Scientist: The surface our nanobody covers is a patch of largely hydrophobic strands and their neighbouring loops on the PRC barrel domain of ribosome maturation factor RimM, from Lacticaseibacillus paracasei.

The target sequence is: EGSYYYKDIIGLTVIDEQGQTLGKVNEILSPGPNDVWVIPRSGKSDILLPFLKSVVQSIDLDQKVAHVIVPEGL

The starting binder is: QLQLQESGPGLVKPSETLSLTCTVSGGPVISITSLSGWIRQPPGKGLEWIGDILYVDTTFYNPSLENRVTISVDTSKNQFSLKLSSVTAADTAVYYCARRRYVGRGRLGIDVRGQGTLVTVSS

This is the structural model for those sequences.
Amino acid sequence: EGSYYYKDIIGLTVIDEQGQTLGKVNEILSPGPNDVWVIPRSGKSDILLPFLKSVVQSIDLDQKVAHVIVPEGL
Amino acid sequence: QLQLQESGPGLVKPSETLSLTCTVSGGPVISITSLSGWIRQPPGKGLEWIGDILYVDTTFYNPSLENRVTISVDTSKNQFSLKLSSVTAADTAVYYCARRRYVGRGRLGIDVRGQGTLVTVSS
Repeated sequence: EGSYYYKDIIGLTVIDEQGQTLGKVNEILSPGPNDVWVIPRSGKSDILLPFLKSVVQSIDLDQKVAHVIVPEGL
Repeated sequence: QLQLQESGPGLVKPSETLSLTCTVSGGPVISITSLSGWIRQPPGKGLEWIGDILYVDTTFYNPSLENRVTISVDTSKNQFSLKLSSVTAADTAVYYCARRRYVGRGRLGIDVRGQGTLVTVSS
């Protein structure tokens, strides 16, 4: 439970707490205990989101959508 | 704009812990697009990546150092830090803190780097 294959995560559309689409997951970094999702943006730096319960609120594999809360720090 | 400055002791005895702090000004230490990291350059040698931290808890460490290195963030002081335990003379280097971003194919590039601080490990 809570486990996903990389192929299931790549391509998910990521939607923030305001309903805004951040982009699609293009790559997953696995540097330590938590995976990091890489979400490219047109004309902007890639968003990096850690795969934590406080960040990733839901994943719908049928709709290919993940709902996230963007971590505080801006 | 964004500026990074290293601080900490310039001399550390063998077997002790090297401890450095990077103070971030002109912007927040935490960013959704970048990491806070450490690199070093031993005398007469190339740059060696030590590690990065994303937000307050997601760390990326050089496998050759991972059992001795800890990187942490203090958001209240807008700082991040490096601790490298059990040092030897081989850890003598100029240490740089850096703001880093993903540049593709599993690689992180440097956006902003501090001026560096020499740490000498000597008995």

Colleague: Structures and outcomes here are computed, not measured, so every verdict on binding is a prediction. Numbering runs sequentially along each chain, without an antibody scheme. Each design is made from, and compared with, the best so far, which we call the parent.

Scientist: Which way do Y55F and I110V shift affinity?

Colleague: Neither way; predicted affinity is about unchanged, so the parent stays. In CDR2, binder Tyr55 hydrogen-bonds to the backbone of target Leu48 and rests against Pro50 and Pro71. Phenylalanine loses the bond but keeps both proline contacts, suggesting that the ring matters more than the hydroxyl. Binder position 110, in CDR3, makes no lasting contact either way.

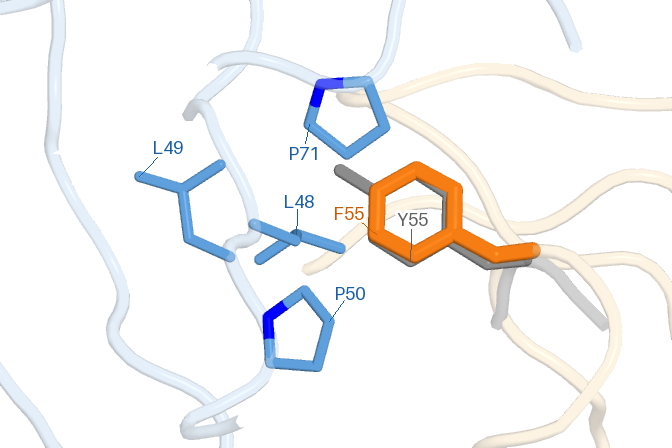
Y55F near target Leu48, Pro50 and Pro71, with the old side chain gray, the new one orange and target residues blue. These views use one predicted model apiece and draw its polar contacts as dashes; the description keeps to bonds found in a majority of the models.

Scientist: Would I32V with T33L hurt the binder's grip?

Colleague: Yes, predicted binding weakens. In the parent's CDR1, Ile32 touches target Ile47 and Val70 and pairs backbones with Leu48, while Thr33 lies against target Ser45 and Asp46. The variant cannot be placed reliably. Valine shortens a hydrophobic contact and leucine brings a greasy group to a polar spot, so either could be responsible.

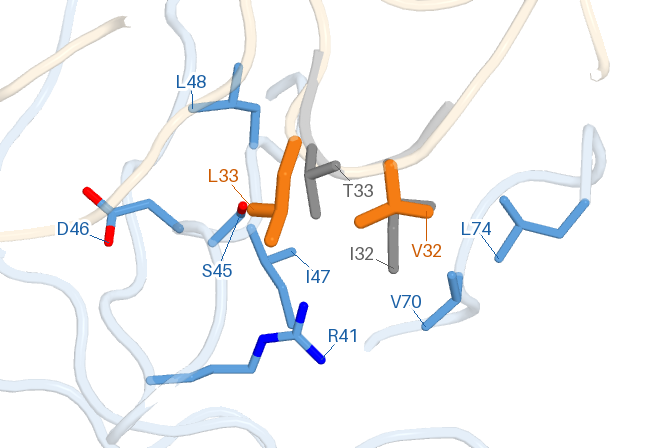
I32V and T33L laid onto the parent's pose, near target Ser45, Asp46, Ile47 and Val70.

Scientist: With I32M and T58Y, does it hold on as well as before?

Colleague: Yes, and it is predicted to hold better, so both swaps enter the parent. Binder Met32 keeps isoleucine's partners. In CDR2, Thr58 only grazes target Asn34, Val36 and Pro50, whereas tyrosine settles against all three and hydrogen-bonds to the Asn34 backbone. Binder Leu54 also reaches Pro50. The ring plausibly fills unused space, though this design alone cannot divide the credit.

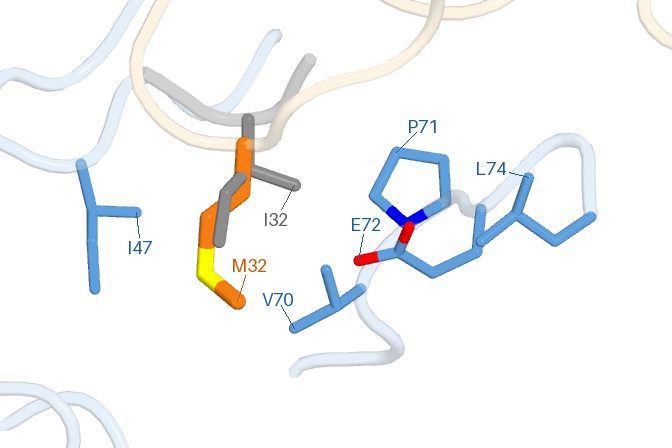
I32M beside target Ile47, Val70 and Pro71.

Scientist: Where does T59A move affinity?

Colleague: Upward, by prediction, and Ala59 is carried forward. Neither threonine nor alanine at this CDR2 position touches the target consistently, so the contacts don't explain the gain.

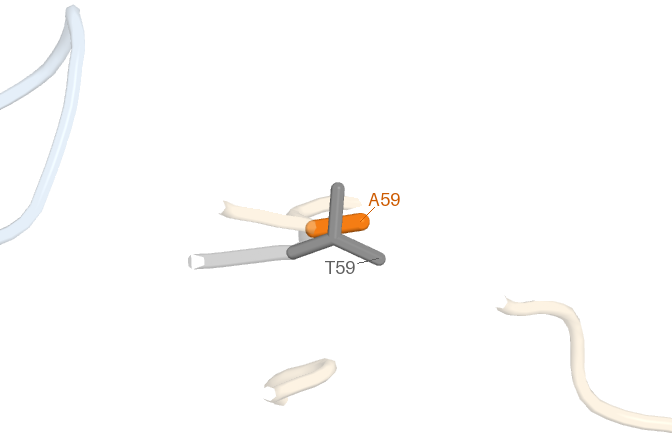
T59A, with no target residue close enough to be drawn.

Scientist: Would F60L loosen the grip?

Colleague: Yes, modelled binding is weaker, so Phe60 stays in CDR2. Both side chains meet target Pro31, but the variant loses the contact between binder Leu35 and target Leu48, despite gains at target Pro71 and Val55. A flat aromatic face may suit the proline better than a branched chain.

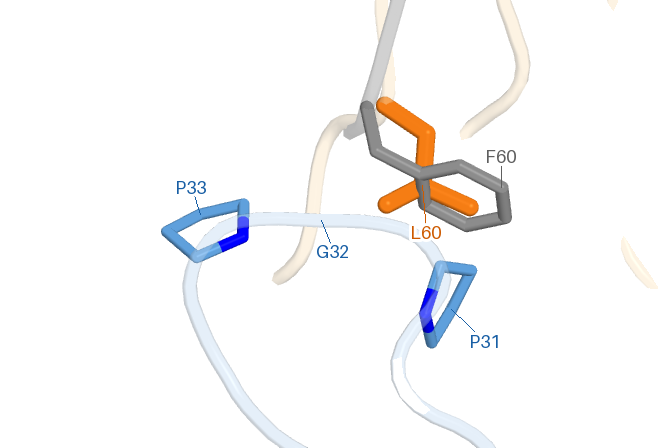
F60L beside target Pro31, Gly32 and Pro33.

Scientist: Does a design with T33H and Y58W hold as well as the parent?

Colleague: No, it is predicted to hold far less well. Binder Thr33 sits against target Ser45, Asp46 and Ile47, while Tyr58 fits among target Pro33, Asn34, Val36 and Pro50. Both replacements are bulkier, and tryptophan lacks the hydroxyl. Crowding is plausible, but the variant has no trustworthy placement, and neither swap can be singled out.

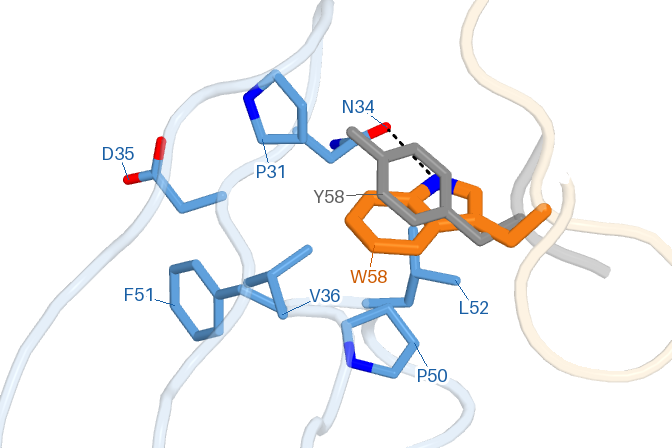
Y58W near target Asn34, Val36 and Pro50.

Scientist: In which direction do L54I and Y58T take affinity?

Colleague: Steeply downward, in the prediction. The parent's Leu54, in CDR2, nestles against target Val36, Leu48 and Pro50. Isoleucine branches closer to the backbone, while threonine removes the neighbouring ring. How this variant docks is uncertain, so its contacts cannot tell us why it suffers.

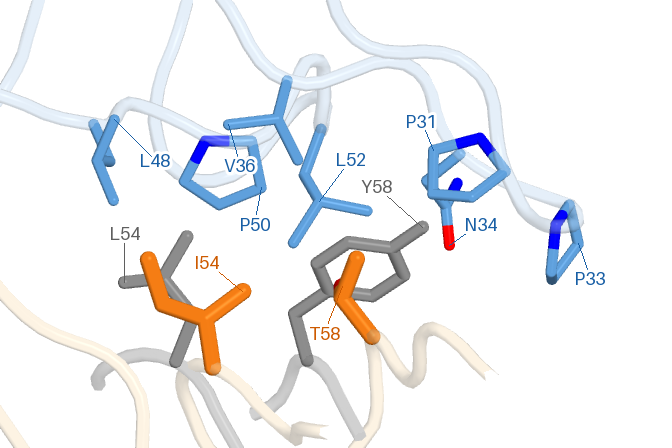
L54I and Y58T near target Asn34, Val36, Leu48 and Pro50.

Scientist: Would Y58T alone hurt?

Colleague: Yes, expected binding is far weaker. Threonine keeps only target Pro50, giving up Pro33, Asn34, Val36 and the backbone hydrogen bond. Binder Phe60 picks up Val36 without making good the loss. This isolates Tyr58 as important, and means the previous design cannot tell us whether L54I is harmful.

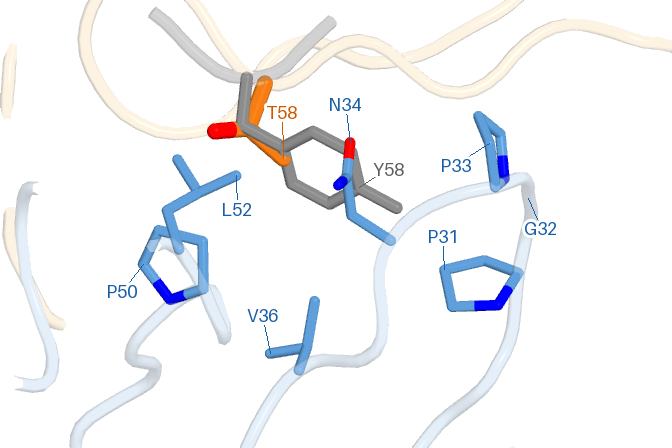
Y58T beside target Pro33, Asn34, Val36 and Pro50.

Scientist: Does the Y102I variant still hold on as well?

Colleague: No, its predicted hold is much poorer. In CDR3, Tyr102 lies across target Glu27, Leu29 and Val38 and hydrogen-bonds to Glu27. Isoleucine touches Leu29, Val38 and Leu48 but leaves the glutamate. Hydrophobic contact alone seems insufficient at this acidic edge.

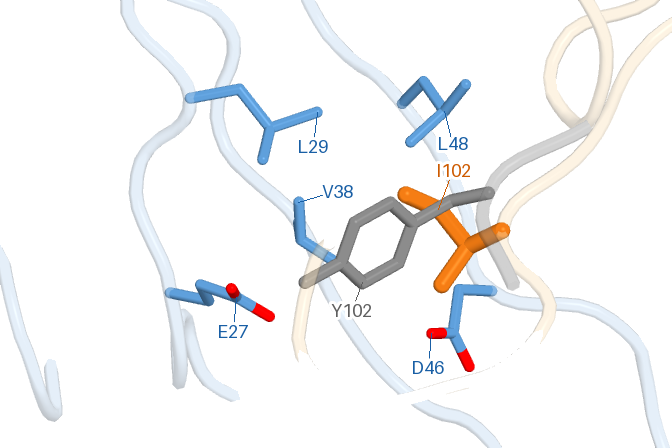
Y102I near target Glu27, Leu29, Val38 and Leu48.

Scientist: How does R101V shift affinity?

Colleague: Computed affinity is about level, and the parent stays. Arg101 in CDR3 only brushes target Ser45, and valine finds no regular partner. The hydrogen bond from binder Tyr102 to target Glu27 also disappears, which suggests that this bond is not the whole of that tyrosine's value.

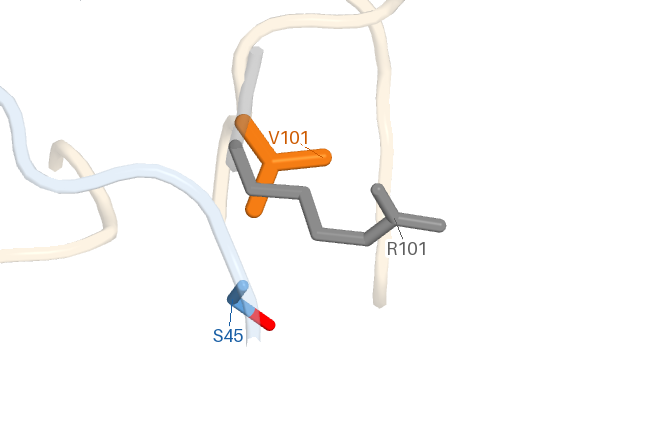
R101V near target Ser45.

Scientist: Would F60M cost the binder any grip?

Colleague: Yes, a great deal, by prediction. Methionine touches target Pro31 and adds Gly32, and other contacts appear at target Val55 and Leu52. Yet binder Leu35 again loses target Leu48. Phenylalanine's rigid ring may help seat the surrounding interface in a way a flexible chain cannot.

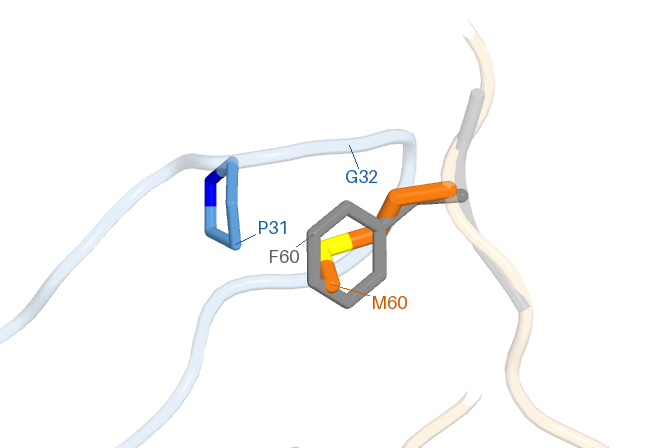
F60M beside target Pro31 and Gly32.

Scientist: With L108F, does it hold as well as before?

Colleague: Yes, and better in the model, making this the new parent. Leu108 in CDR3 has no persistent contact, but phenylalanine reaches target Leu29 and Leu48, probably covering exposed hydrophobic surface on the strands. Binder Ile30 also gains target Pro71, and binder Tyr55 gains target Val55.

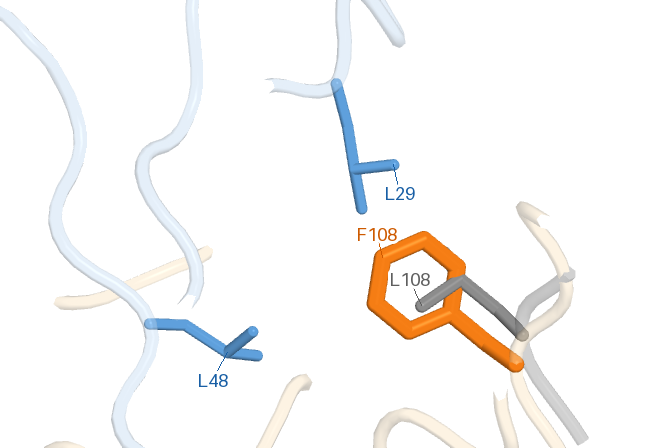
L108F beside target Leu29 and Leu48.

Scientist: Which way does affinity go with F60K and R99S?

Colleague: Downward, as predicted affinity falls, and neither is kept. Binder Lys60 touches target Pro31 and Gly32 and hydrogen-bonds to the Pro31 backbone, while CDR3 position 99 has no stable contact before or after. Elsewhere, some contacts appear, but CDR1 gives up others with target Asp46, Ile47 and Pro71. The decline fits the other replacements of Phe60, although R99S may contribute.

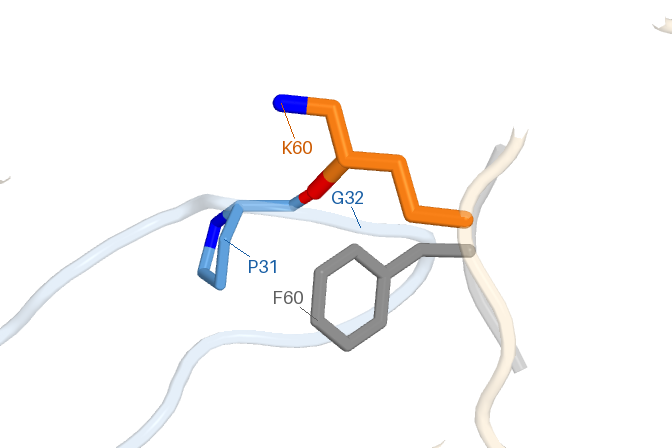
F60K beside target Pro31 and Gly32.

Scientist: Would F108Y weaken the grip?

Colleague: No, binding is expected to hold steady, and Phe108 stays. Tyrosine only skims target Leu29, Pro31 and Leu48, while binder Tyr58 gains Pro31 and binder Tyr102 gains Leu48. Those additions may offset the looser fit of the more polar ring.

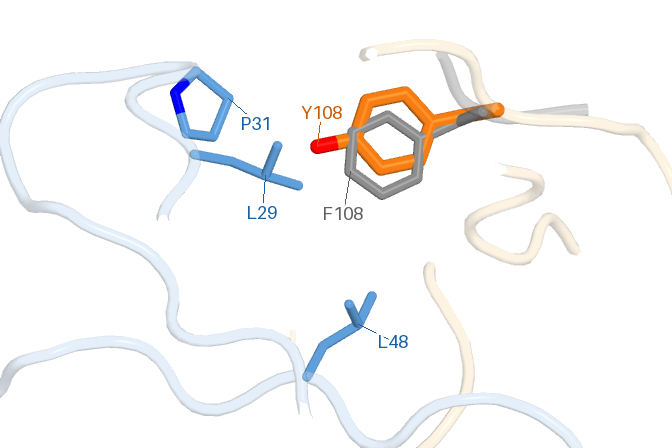
F108Y near target Leu29, Pro31 and Leu48.

Scientist: With Phe108 in place, does Y102I hold as well as the parent?

Colleague: No, predicted binding is again far weaker. Isoleucine touches target Val38 and Leu48 but loses Glu27 and Leu29. Binder Phe108 loses Leu48, and binder Ile30 loses target Pro71. A new hydrogen bond from the binder's Gly106 backbone to Glu27 does not rescue it.

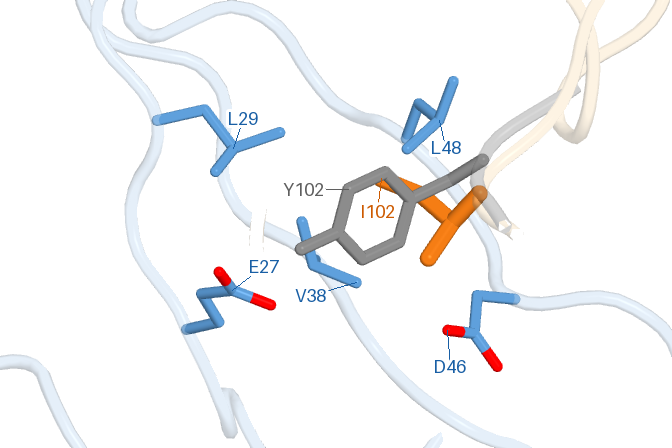
Y102I near target Glu27, Leu29, Val38 and Leu48.

Scientist: Where does the reversal M32I send affinity?

Colleague: Downward in the prediction, so methionine stays. Both residues keep the backbone pairing with target Leu48 and touch Ile47 and Pro71, but isoleucine trades target Val70 and Gly73 for Leu74. The longer, unbranched methionine probably fits this hydrophobic corner better, and here its contribution is isolated.

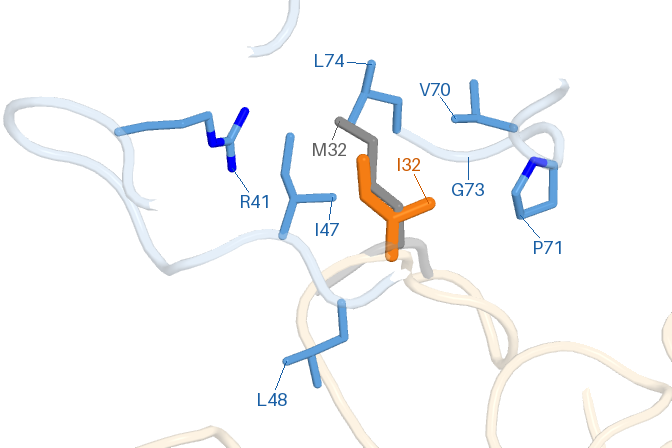
M32I among target Ile47, Val70, Pro71, Gly73 and Leu74.

Scientist: Would Y102H hurt the grip?

Colleague: No, modelled binding is about the same, and the parent stays. Histidine keeps target Val38, loses Glu27 and Leu29, and hydrogen-bonds to target Asp46. The binder's Gly106 backbone bonds to Glu27, but that also happens with isoleucine, so the likelier explanation is histidine's polar aromatic ring.

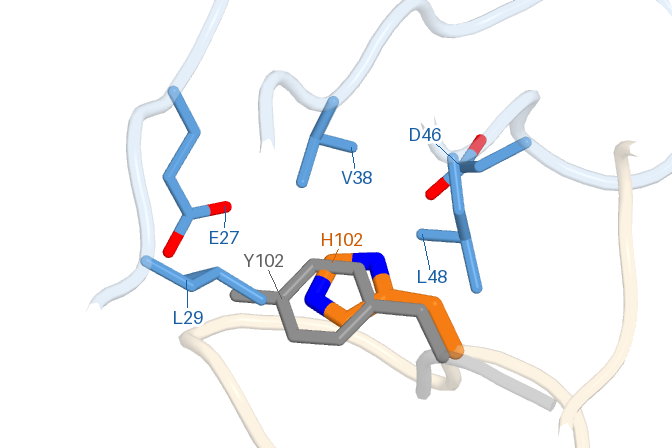
Y102H near target Glu27, Val38 and Asp46.

Scientist: Which design comes out best overall?

Colleague: The one carrying I32M, T58Y, T59A and L108F. It is predicted to bind far better than the start, with a confidently modelled interface.

Its sequence is: QLQLQESGPGLVKPSETLSLTCTVSGGPVISMTSLSGWIRQPPGKGLEWIGDILYVDYAFYNPSLENRVTISVDTSKNQFSLKLSSVTAADTAVYYCARRRYVGRGRFGIDVRGQGTLVTVSS

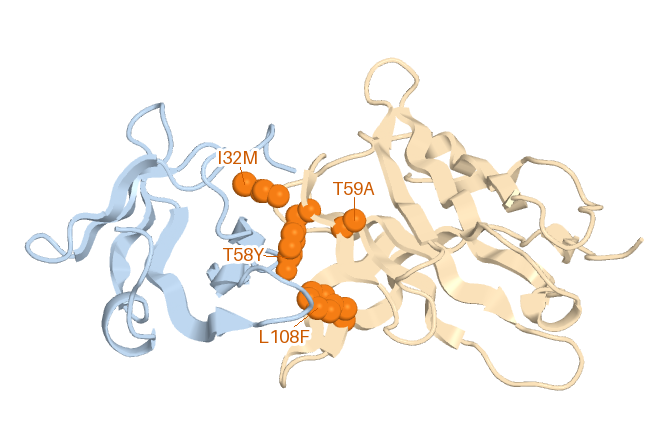
The final complex, with the target pale blue, the binder pale orange and the side chains that differ from the start as orange spheres.

Scientist: So what does this target want from a binder?

Colleague: The predictions favor hydrophobic cover around target Leu48, with aromatic rings nearby. Binder Leu35, Leu54 and Phe108 supply that cover, with tyrosine tolerated at 108. Binder Met32 pairs backbones with Leu48 and reaches toward target Val70, and small, polar Thr33 sits beside it on the binder.

Among the binder's other rings, they favor tyrosine at 58 against the target's Asn34 loop, phenylalanine at 60 against target Pro31, and tyrosine or histidine at 102 near the acidic residues. Binder position 55 accepts tyrosine or phenylalanine, and alanine beats threonine at 59 for no evident reason.

They argue against giving up the rings at binder positions 58, 60 and 102, even when new contacts appear. Bulkier residues at 33 and tryptophan at 58 also deserve caution, though that evidence comes only from paired swaps.